# Fitting a minibinder to a CobQ/CobB/MinD/ParA domain

A tyrosine projects from a helix beside an exposed strand in our target, a CobQ/CobB/MinD/ParA nucleotide binding domain-containing protein from Actinomycetota. A 74-residue minibinder pairs its own strand with that edge and lays a helix on either side. Every structure and binding effect here is predicted, not measured.

Target: MTRGTTRHVDHLLLVAEPYFKSMETARRYHHLATDLGIPAVEVVGNKLRPGDEGIVEAFCEANGFTYAATIPHDDAFLEAERLGVAPIDHRPDAPGVGAIVELARRLVPGD

Starting binder: SPEARAFLRILREAMEAEARARGVPPENVGIVWIPADAEPTDEEMLATLRRAARALSEDGGRVVQLPPPDEEDR

Structure prediction before any mutation:
Amino acid sequence: MTRGTTRHVDHLLLVAEPYFKSMETARRYHHLATDLGIPAVEVVGNKLRPGDEGIVEAFCEANGFTYAATIPHDDAFLEAERLGVAPIDHRPDAPGVGAIVELARRLVPGD
Amino acid sequence: SPEARAFLRILREAMEAEARARGVPPENVGIVWIPADAEPTDEEMLATLRRAARALSEDGGRVVQLPPPDEEDR
């Protein structure tokens, strides 16, 4: 036994954008992660704008993938980084922040 | 990238707060950030996925960002 047995990834989020190359790469990651035995592999759609709704979700449906969340495009993340502050402190009501908070609540066990 | 760091920070903090409120530990979660121009090889992707398990054990944390493919040997 040459490898330490410690924590394993229980849940993997593939954060993809609504563009062919990103989604194709997510498909490849999903295949490889499943082969490694990661038990919950899910896709998160990132940087979705009005008009892009459902692009990543439809990709997931076509491939039999679980679609975990939609994160809208939100400039507040870049703005907070430029200012050196946490995004939740800068724009706590920003749509992207709220979407990530809701994803977090879903990931915590306890029904 | 600054977006990936912000995502990880918000997610980690929110998961830890919710887990604390519920009295449970959060799951071990790996995050692979796949930007629009990503073109990793299969070897790079496997290396990234294998580092997830190592990063979780070394960091002691429940949420980790996996590095971009061009940073996999770090």
């Amino acid at each position: 036994m040459t490898r330490g047995t410690t924590r394993h990834v229980d849940h993997l989020l593939l954060v993809a954008e609504p563009y062919f190359k990103s989604m194709e790469t997510a498909r490849r990651y999903h295949h490889l992660a499943t082969d490694l035995g990661i038990p919950a592999v899910e896709v998160v759609g990132n940087k979705l704008r009005p008009g892009d709704e459902g692009i990543v979700e439809a990709f997931c449906e076509a491939n039999g993938f679980t679609y975990a969340a939609t994160i809208p495009h939100d400039d507040a993340f870049l703005e907070a980084e430029r200012l050196g502050v946490a995004p939740i402190d800068h724009r706590p009501d920003a749509p992207g922040v709220g979407a990530i908070v809701e994803l977090a609540r879903r990931l915590v066990p306890g029904d | 990238s600054p977006e990936a760091r912000a995502f990880l920070r918000i997610l980690r903090e929110a998961m830890e707060a919710e887990a604390r409120a519920r009295g449970v530990p959060p799951e071990n979660v790996g995050i692979v950030w796949i930007p629009a121009d990503a073109e990793p090889t299969d070897e790079e992707m496997l290396a990234t996925l294998r580092r997830a398990a190592r990063a979780l054990s070394e960091d002691g944390g429940r949420v980790v960002q996996l590095p971009p493919p061009d940073e996999e040997d770090r």

Edits are always to the binder, and each design is compared with the parent sequence, the best so far.

## The paired strand and its approaches

With Asn28 to Asp and Pro35 to Asn, predicted binding is reduced. Asn28 makes backbone hydrogen bonds with target Asp10 and His11, whereas Asp28 rests against target Arg7 in a shifted pose. Position 35 only grazes the target either way.

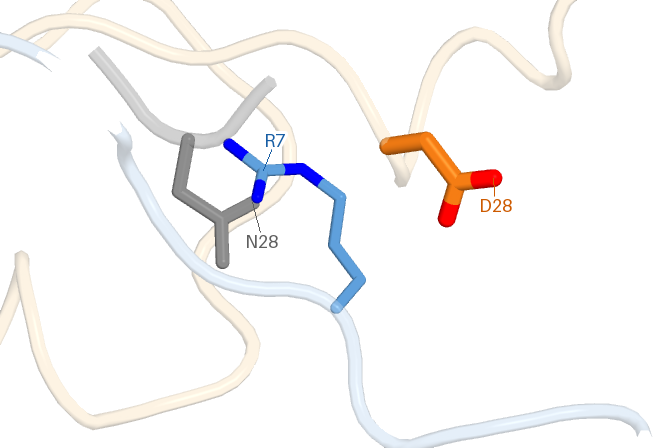
Asn28 to Asp near target Arg7, with the old binder overlaid on the new pose; in close-ups the old side chain is gray, the new one orange and target residues blue. Only one of the repeated predictions is pictured each time, with dashes for its possible hydrogen bonds; the discussion ignores those that don't recur across predictions.

Asn28 to Arg with Gly60 to Asp leaves predicted binding essentially unchanged. Arg28 preserves those backbone bonds, so asparagine itself seems dispensable. Asp60 has no lasting target contact.

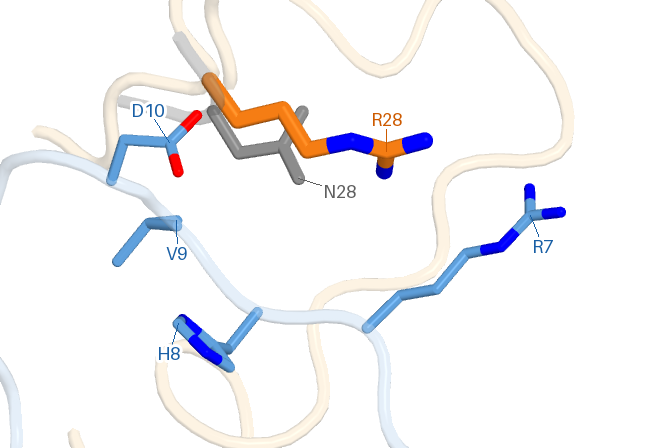
Asn28 to Arg beside target Arg7, His8, Val9 and Asp10.

The modelled interface deteriorates sharply with Glu3 to Leu, Arg5 to Glu, Gly30 to Asn and Thr41 to Ile. The first two edits remove salt bridges to target Lys47 and Glu81. As the pose shifts, position 30 keeps its backbone bond to target His11 but loses the one to Leu13. New packing by Leu3 and Ile41 apparently cannot compensate.

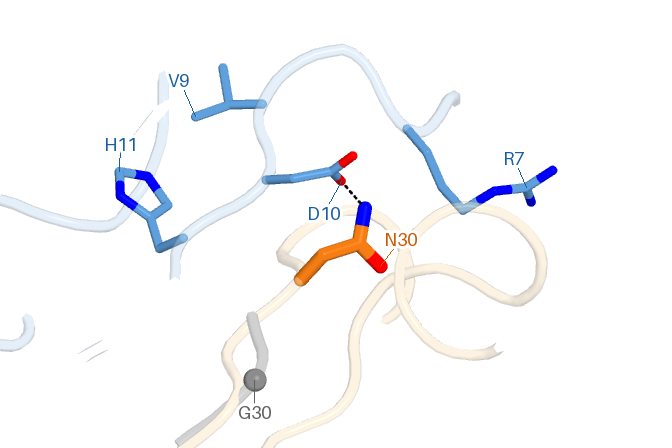
Gly30 to Asn near target Arg7, Val9, Asp10 and His11, with the old binder overlaid on the new pose.

## Helices and the connecting loop

Phe7 to Trp and Ala38 to Leu make little difference to predicted affinity. Tryptophan retains contact with target Val15, Ile71 and Ile100, reaches Phe77 and hydrogen-bonds to Asn46. Lost contacts elsewhere, including binder Glu3's salt bridge, may offset this. Position 38 keeps its backbone bond to target Thr25.

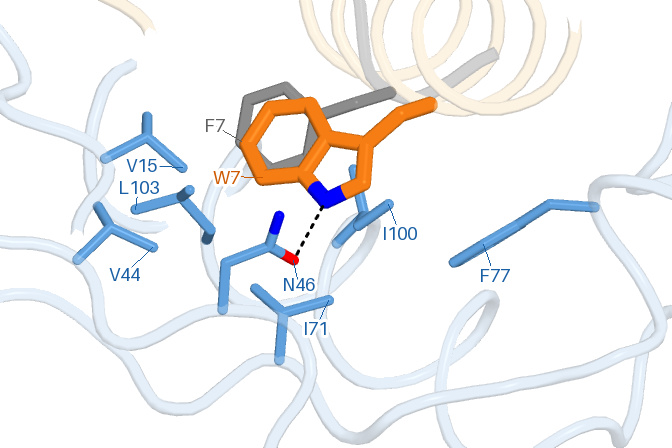
Phe7 to Trp among target Val15, Asn46, Ile71, Phe77 and Ile100.

Pro35 to Asn with Leu66 to Phe is less likely to bind, by the model. Neither position makes substantial contact before or after, so direct contacts explain little. Both designs with Asn35 fall behind, hinting that proline's rigidity helps shape the strand's end.

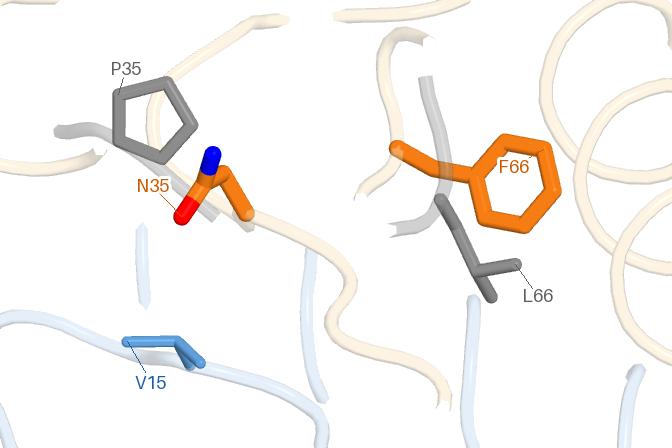
Pro35 to Asn and Leu66 to Phe, with target Val15 drawn and the old binder overlaid on the new pose.

Predicted affinity is lower with Ala36 to Leu and Leu49 to Met. In a shifted pose, position 36 leaves target Glu17 and Tyr19 for a patch including Leu14, Thr25, Ala26 and Tyr29. Met49 loses leucine's contact with target Leu36. Either edit could be responsible.

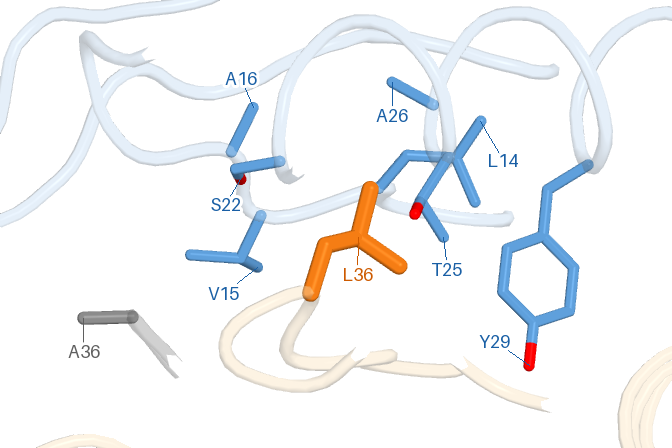
Ala36 to Leu among target Leu14, Val15, Thr25, Ala26 and Tyr29, with the old binder overlaid on the new pose.

Arg5 to Ile with Ser57 to Asn leaves predicted binding about the same. A salt bridge to target Glu81 and a contact with Thr6 disappear, suggesting that neither is essential.

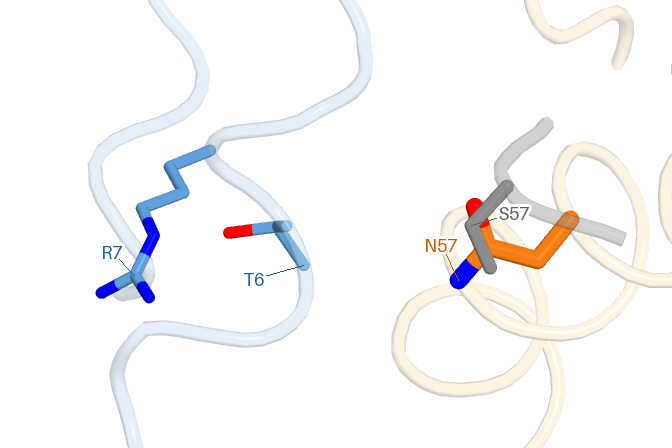
Ser57 to Asn near target Thr6 and Arg7.

For Ala14 to Arg with Leu56 to Lys, the modelled interface holds steady. Arg14 still touches target Val101 but brings a like charge near Arg105, which gains a salt bridge with binder Glu18. Position 56 lets go of target Val9.

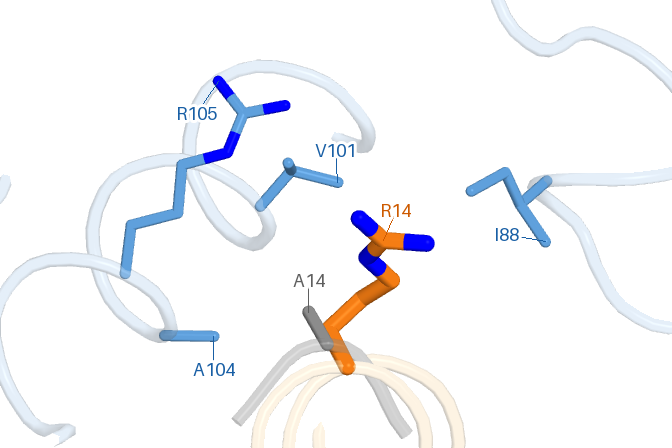
Ala14 to Arg near target Ile88, Val101, Ala104 and Arg105.

## The strand edge and the face around target Tyr29

With Gly30 to Arg and Leu49 to Ile, the modelled interface improves. The pose shifts, and position 30 pairs its backbone with target Val9 and His11 instead of His11 and Leu13. Arginine adds what glycine cannot: side-chain packing on target His8 and a salt bridge to Asp10. Ile49 gives up target Leu12 but still covers Tyr29, Leu32, Ala33 and Leu36. Both edits enter the parent sequence.

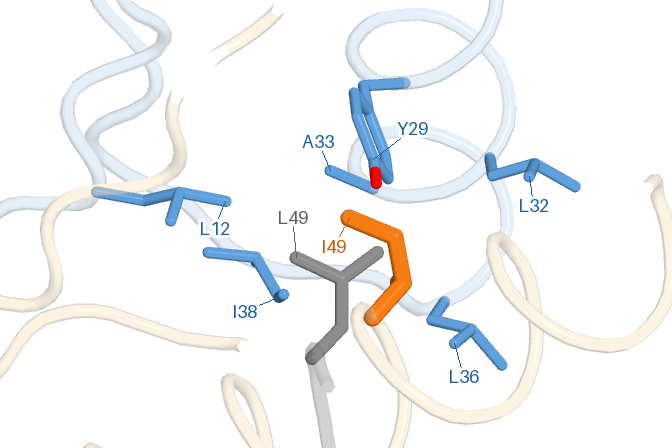
Leu49 to Ile against target Leu12, Tyr29, Leu32, Ala33, Leu36 and Ile38.

Ile49 to Val and Ala53 to Arg reduce predicted binding. Val49 touches the same residues with less bulk, while Arg53 stays against target Ile38 and adds a hydrogen bond to the Leu36 backbone. Looser packing or a charge beside this nonpolar patch could be the cost.

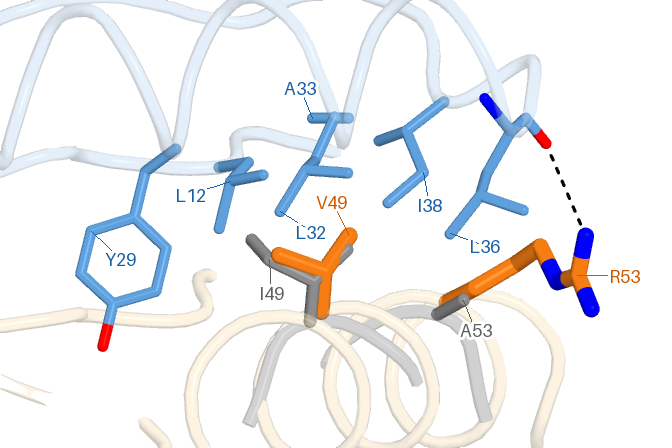
Ile49 to Val and Ala53 to Arg near target Tyr29, Leu32, Leu36 and Ile38.

Ala19 to Leu with Met45 to Ile gives much lower predicted affinity. Leu19 presses on target Val108, which alanine only brushes. Ile45 trades target Thr25 for Leu32 while staying on Arg28 and Tyr29. Crowding at 19 or the loss of methionine's flexibility may be to blame.

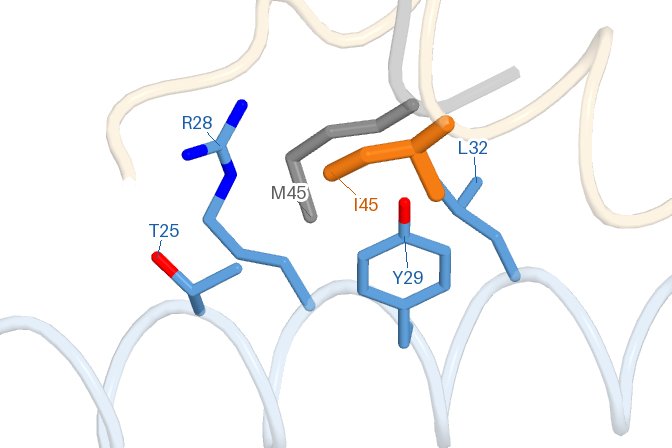
Met45 to Ile near target Thr25, Arg28, Tyr29 and Leu32.

Combining Ile10 to Arg, Trp33 to Met, Ala36 to Gln and Ile49 to Met makes the binder far less likely to bind, by the model. Arg10 bridges to target Glu81 but abandons Ile100, and Met33 loses Val15. Gln36 forfeits hydrogen bonds to target Val15 and Ser22, while Met49 swaps Leu36 for Leu12. Nonpolar packing and backbone pairing probably both suffer.

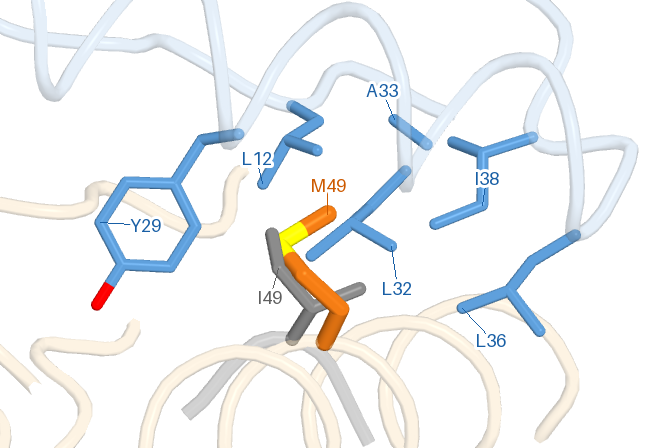
Ile49 to Met near target Leu12, Tyr29, Leu32, Ala33 and Leu36.

The modelled interface deteriorates with Arg22 to Asn and Ile34 to Val. The shorter Asn22 keeps its bond to the target backbone at Pro109, but not at Arg105 or Val108. In the shifted pose, Val34 slides from target Leu12 and Leu14 toward Thr25 and Ala26, losing its backbone bond to Leu13.

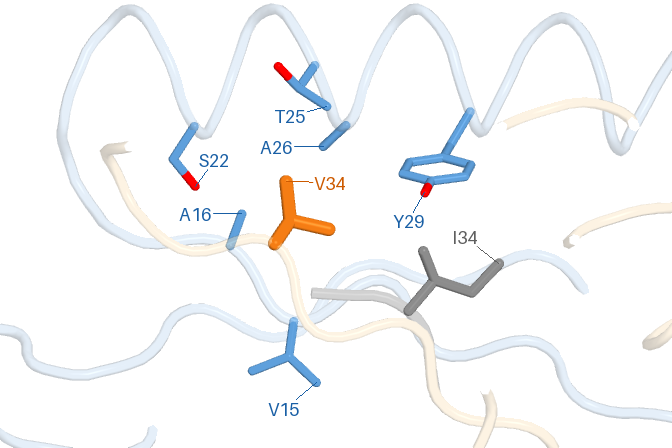
Ile34 to Val near target Val15, Ser22, Thr25, Ala26 and Tyr29, with the old binder overlaid on the new pose.

## The nonpolar patches on either side

Predicted binding is improved by Phe7 to Met with Met15 to Val. Met7 meets the same target residues as phenylalanine: Asn46, Ile71, Phe77 and Ile100. Val15 keeps target Ala104 and Val108 but releases Val9 and Leu107. These contacts do not explain the gain, though the helix may seat better, since binder Leu11 now reaches target Ala104. Both edits are carried forward.

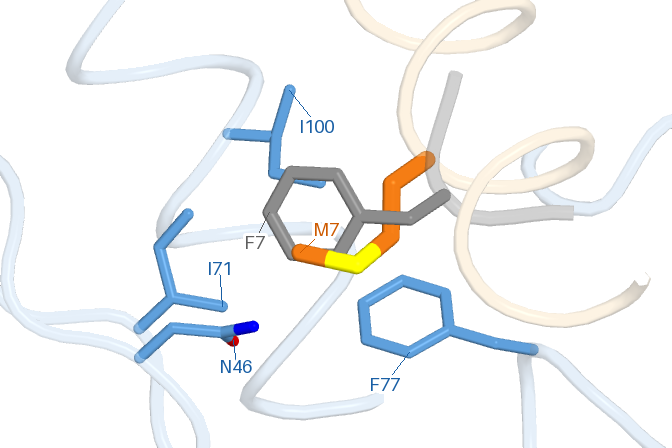
Phe7 to Met among target Asn46, Ile71, Phe77 and Ile100.

Pro40 to Leu with Ile49 to Leu leaves predicted affinity roughly level. Position 40 exchanges packing on target Thr25 for a backbone hydrogen bond to Arg28. Leu49 keeps isoleucine's contacts and adds target Ile38. Either isomer seems acceptable, which hints that Arg30 drove the earlier gain.

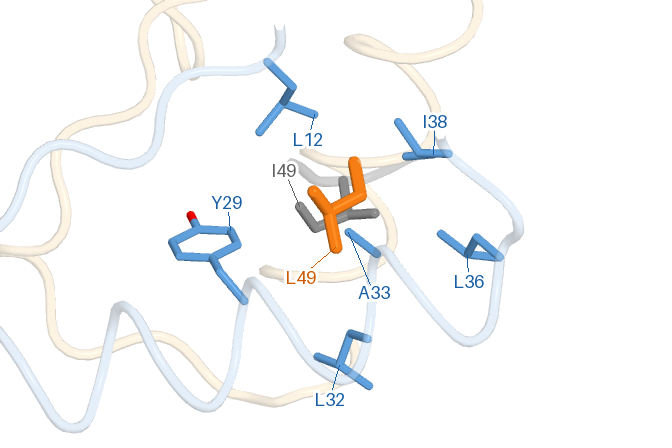
Ile49 to Leu near target Tyr29, Leu32, Ala33, Leu36 and Ile38.

With Glu13 to Leu, Glu18 to Lys, Ala19 to Val and Asp37 to Asn, predicted binding is greatly reduced. Lys18 replaces glutamate's packing on target Arg105 and Val108 with a likely repulsion from Arg105. Val19 contacts target Val108, and the pose shifts. Leu13 and Asn37 have no lasting partners, although the latter removes a like charge near target Glu17.

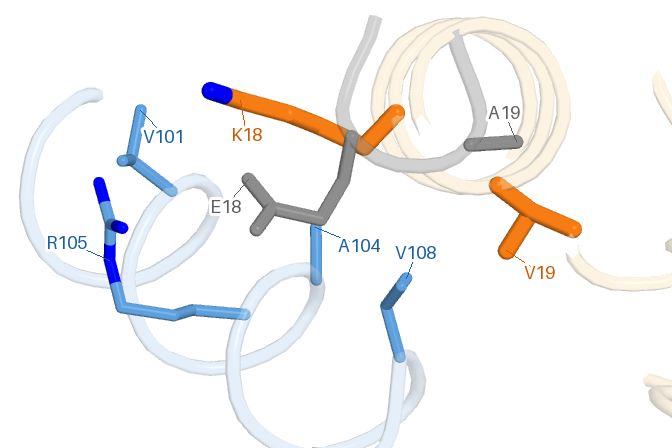
Glu18 to Lys and Ala19 to Val near target Val101, Ala104, Arg105 and Val108, with the old binder overlaid on the new pose.

Met7 to Trp, Met45 to Trp, Leu56 to Asn and Ser57 to Trp make the modelled interface deteriorate badly. Trp7 loses target Asn46, and Trp45 trades Thr25 for Leu32. Asn56 leaves target Asp10 and Leu12 for Val9, while Trp57 finds His8. Trp7 is tolerated in an earlier design, so the other edits or the combined bulk are more suspect.

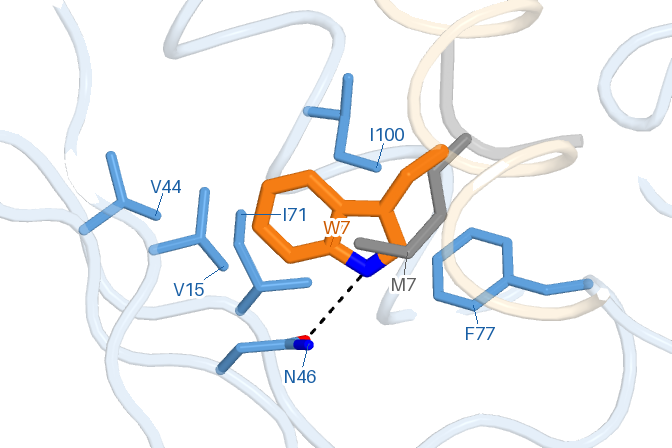
Met7 to Trp among target Val15, Asn46, Ile71, Phe77 and Ile100.

Predicted affinity is higher with Ile10 to Leu, Arg22 to Lys, Ala36 to Ile and Glu39 to Asp. Ile36 keeps alanine's hydrogen bonds and extends its packing to target Leu14, Val15, Ser22 and Tyr29, plausibly filling spare room. Leu10 exchanges target Pro87 for Ile88. Lys22 still bonds to the target backbone at Arg105 and Val108, and Asp39 preserves the salt bridge to Lys21. All four are kept, with no single edit isolated.

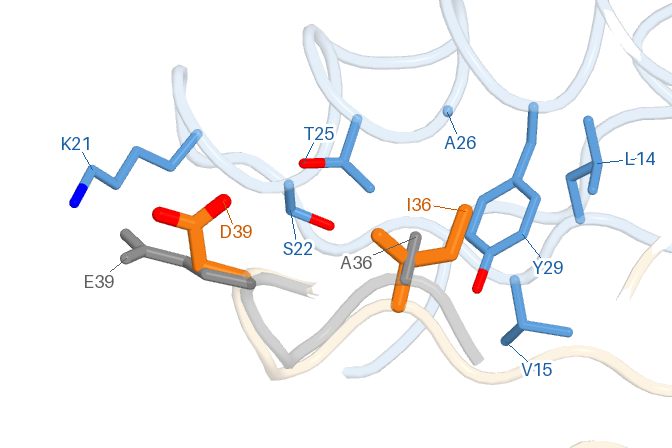
Ala36 to Ile and Glu39 to Asp near target Leu14, Val15, Lys21, Ser22, Thr25, Ala26 and Tyr29.

## What this target wants

That design is the best overall, with a confidently modelled interface and predicted binding far better than at the start.

Final binder: SPEARAMLRLLREAVEAEARAKGVPPENVRIVWIPIDADPTDEEMLATIRRAARALSEDGGRVVQLPPPDEEDR

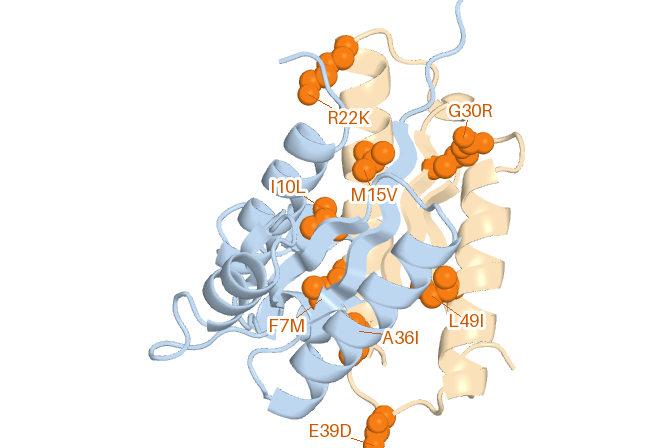
The final complex, with the target pale blue, the binder pale orange and side chains that differ from the start as orange spheres.

The predictions favor a binder strand paired with the target backbone from Val9 to Val15, with Arg30 reaching target Asp10. Around target Tyr29, they favor binder Ile34, Ile36 and Met45, with isoleucine or leucine at 49. Across the strand, binder Met7, Leu10, Leu11 and Val15 suit the nonpolar surface running from target Ile71 and Phe77 to Ile100 and Ala104.

At the rim, the favored binder has acids at 18, 39 and 42, facing target Arg105, Lys21 and Arg28. A long basic side chain at 22 reaches the target backbone near Val108.

Although every design combines edits, the predictions argue against asparagine at binder position 35, enlarging Ala19, replacing Met45 with isoleucine or tryptophan, and methionine at 49. They also discourage a positive charge at 18 and polar side chains at 10 or 36.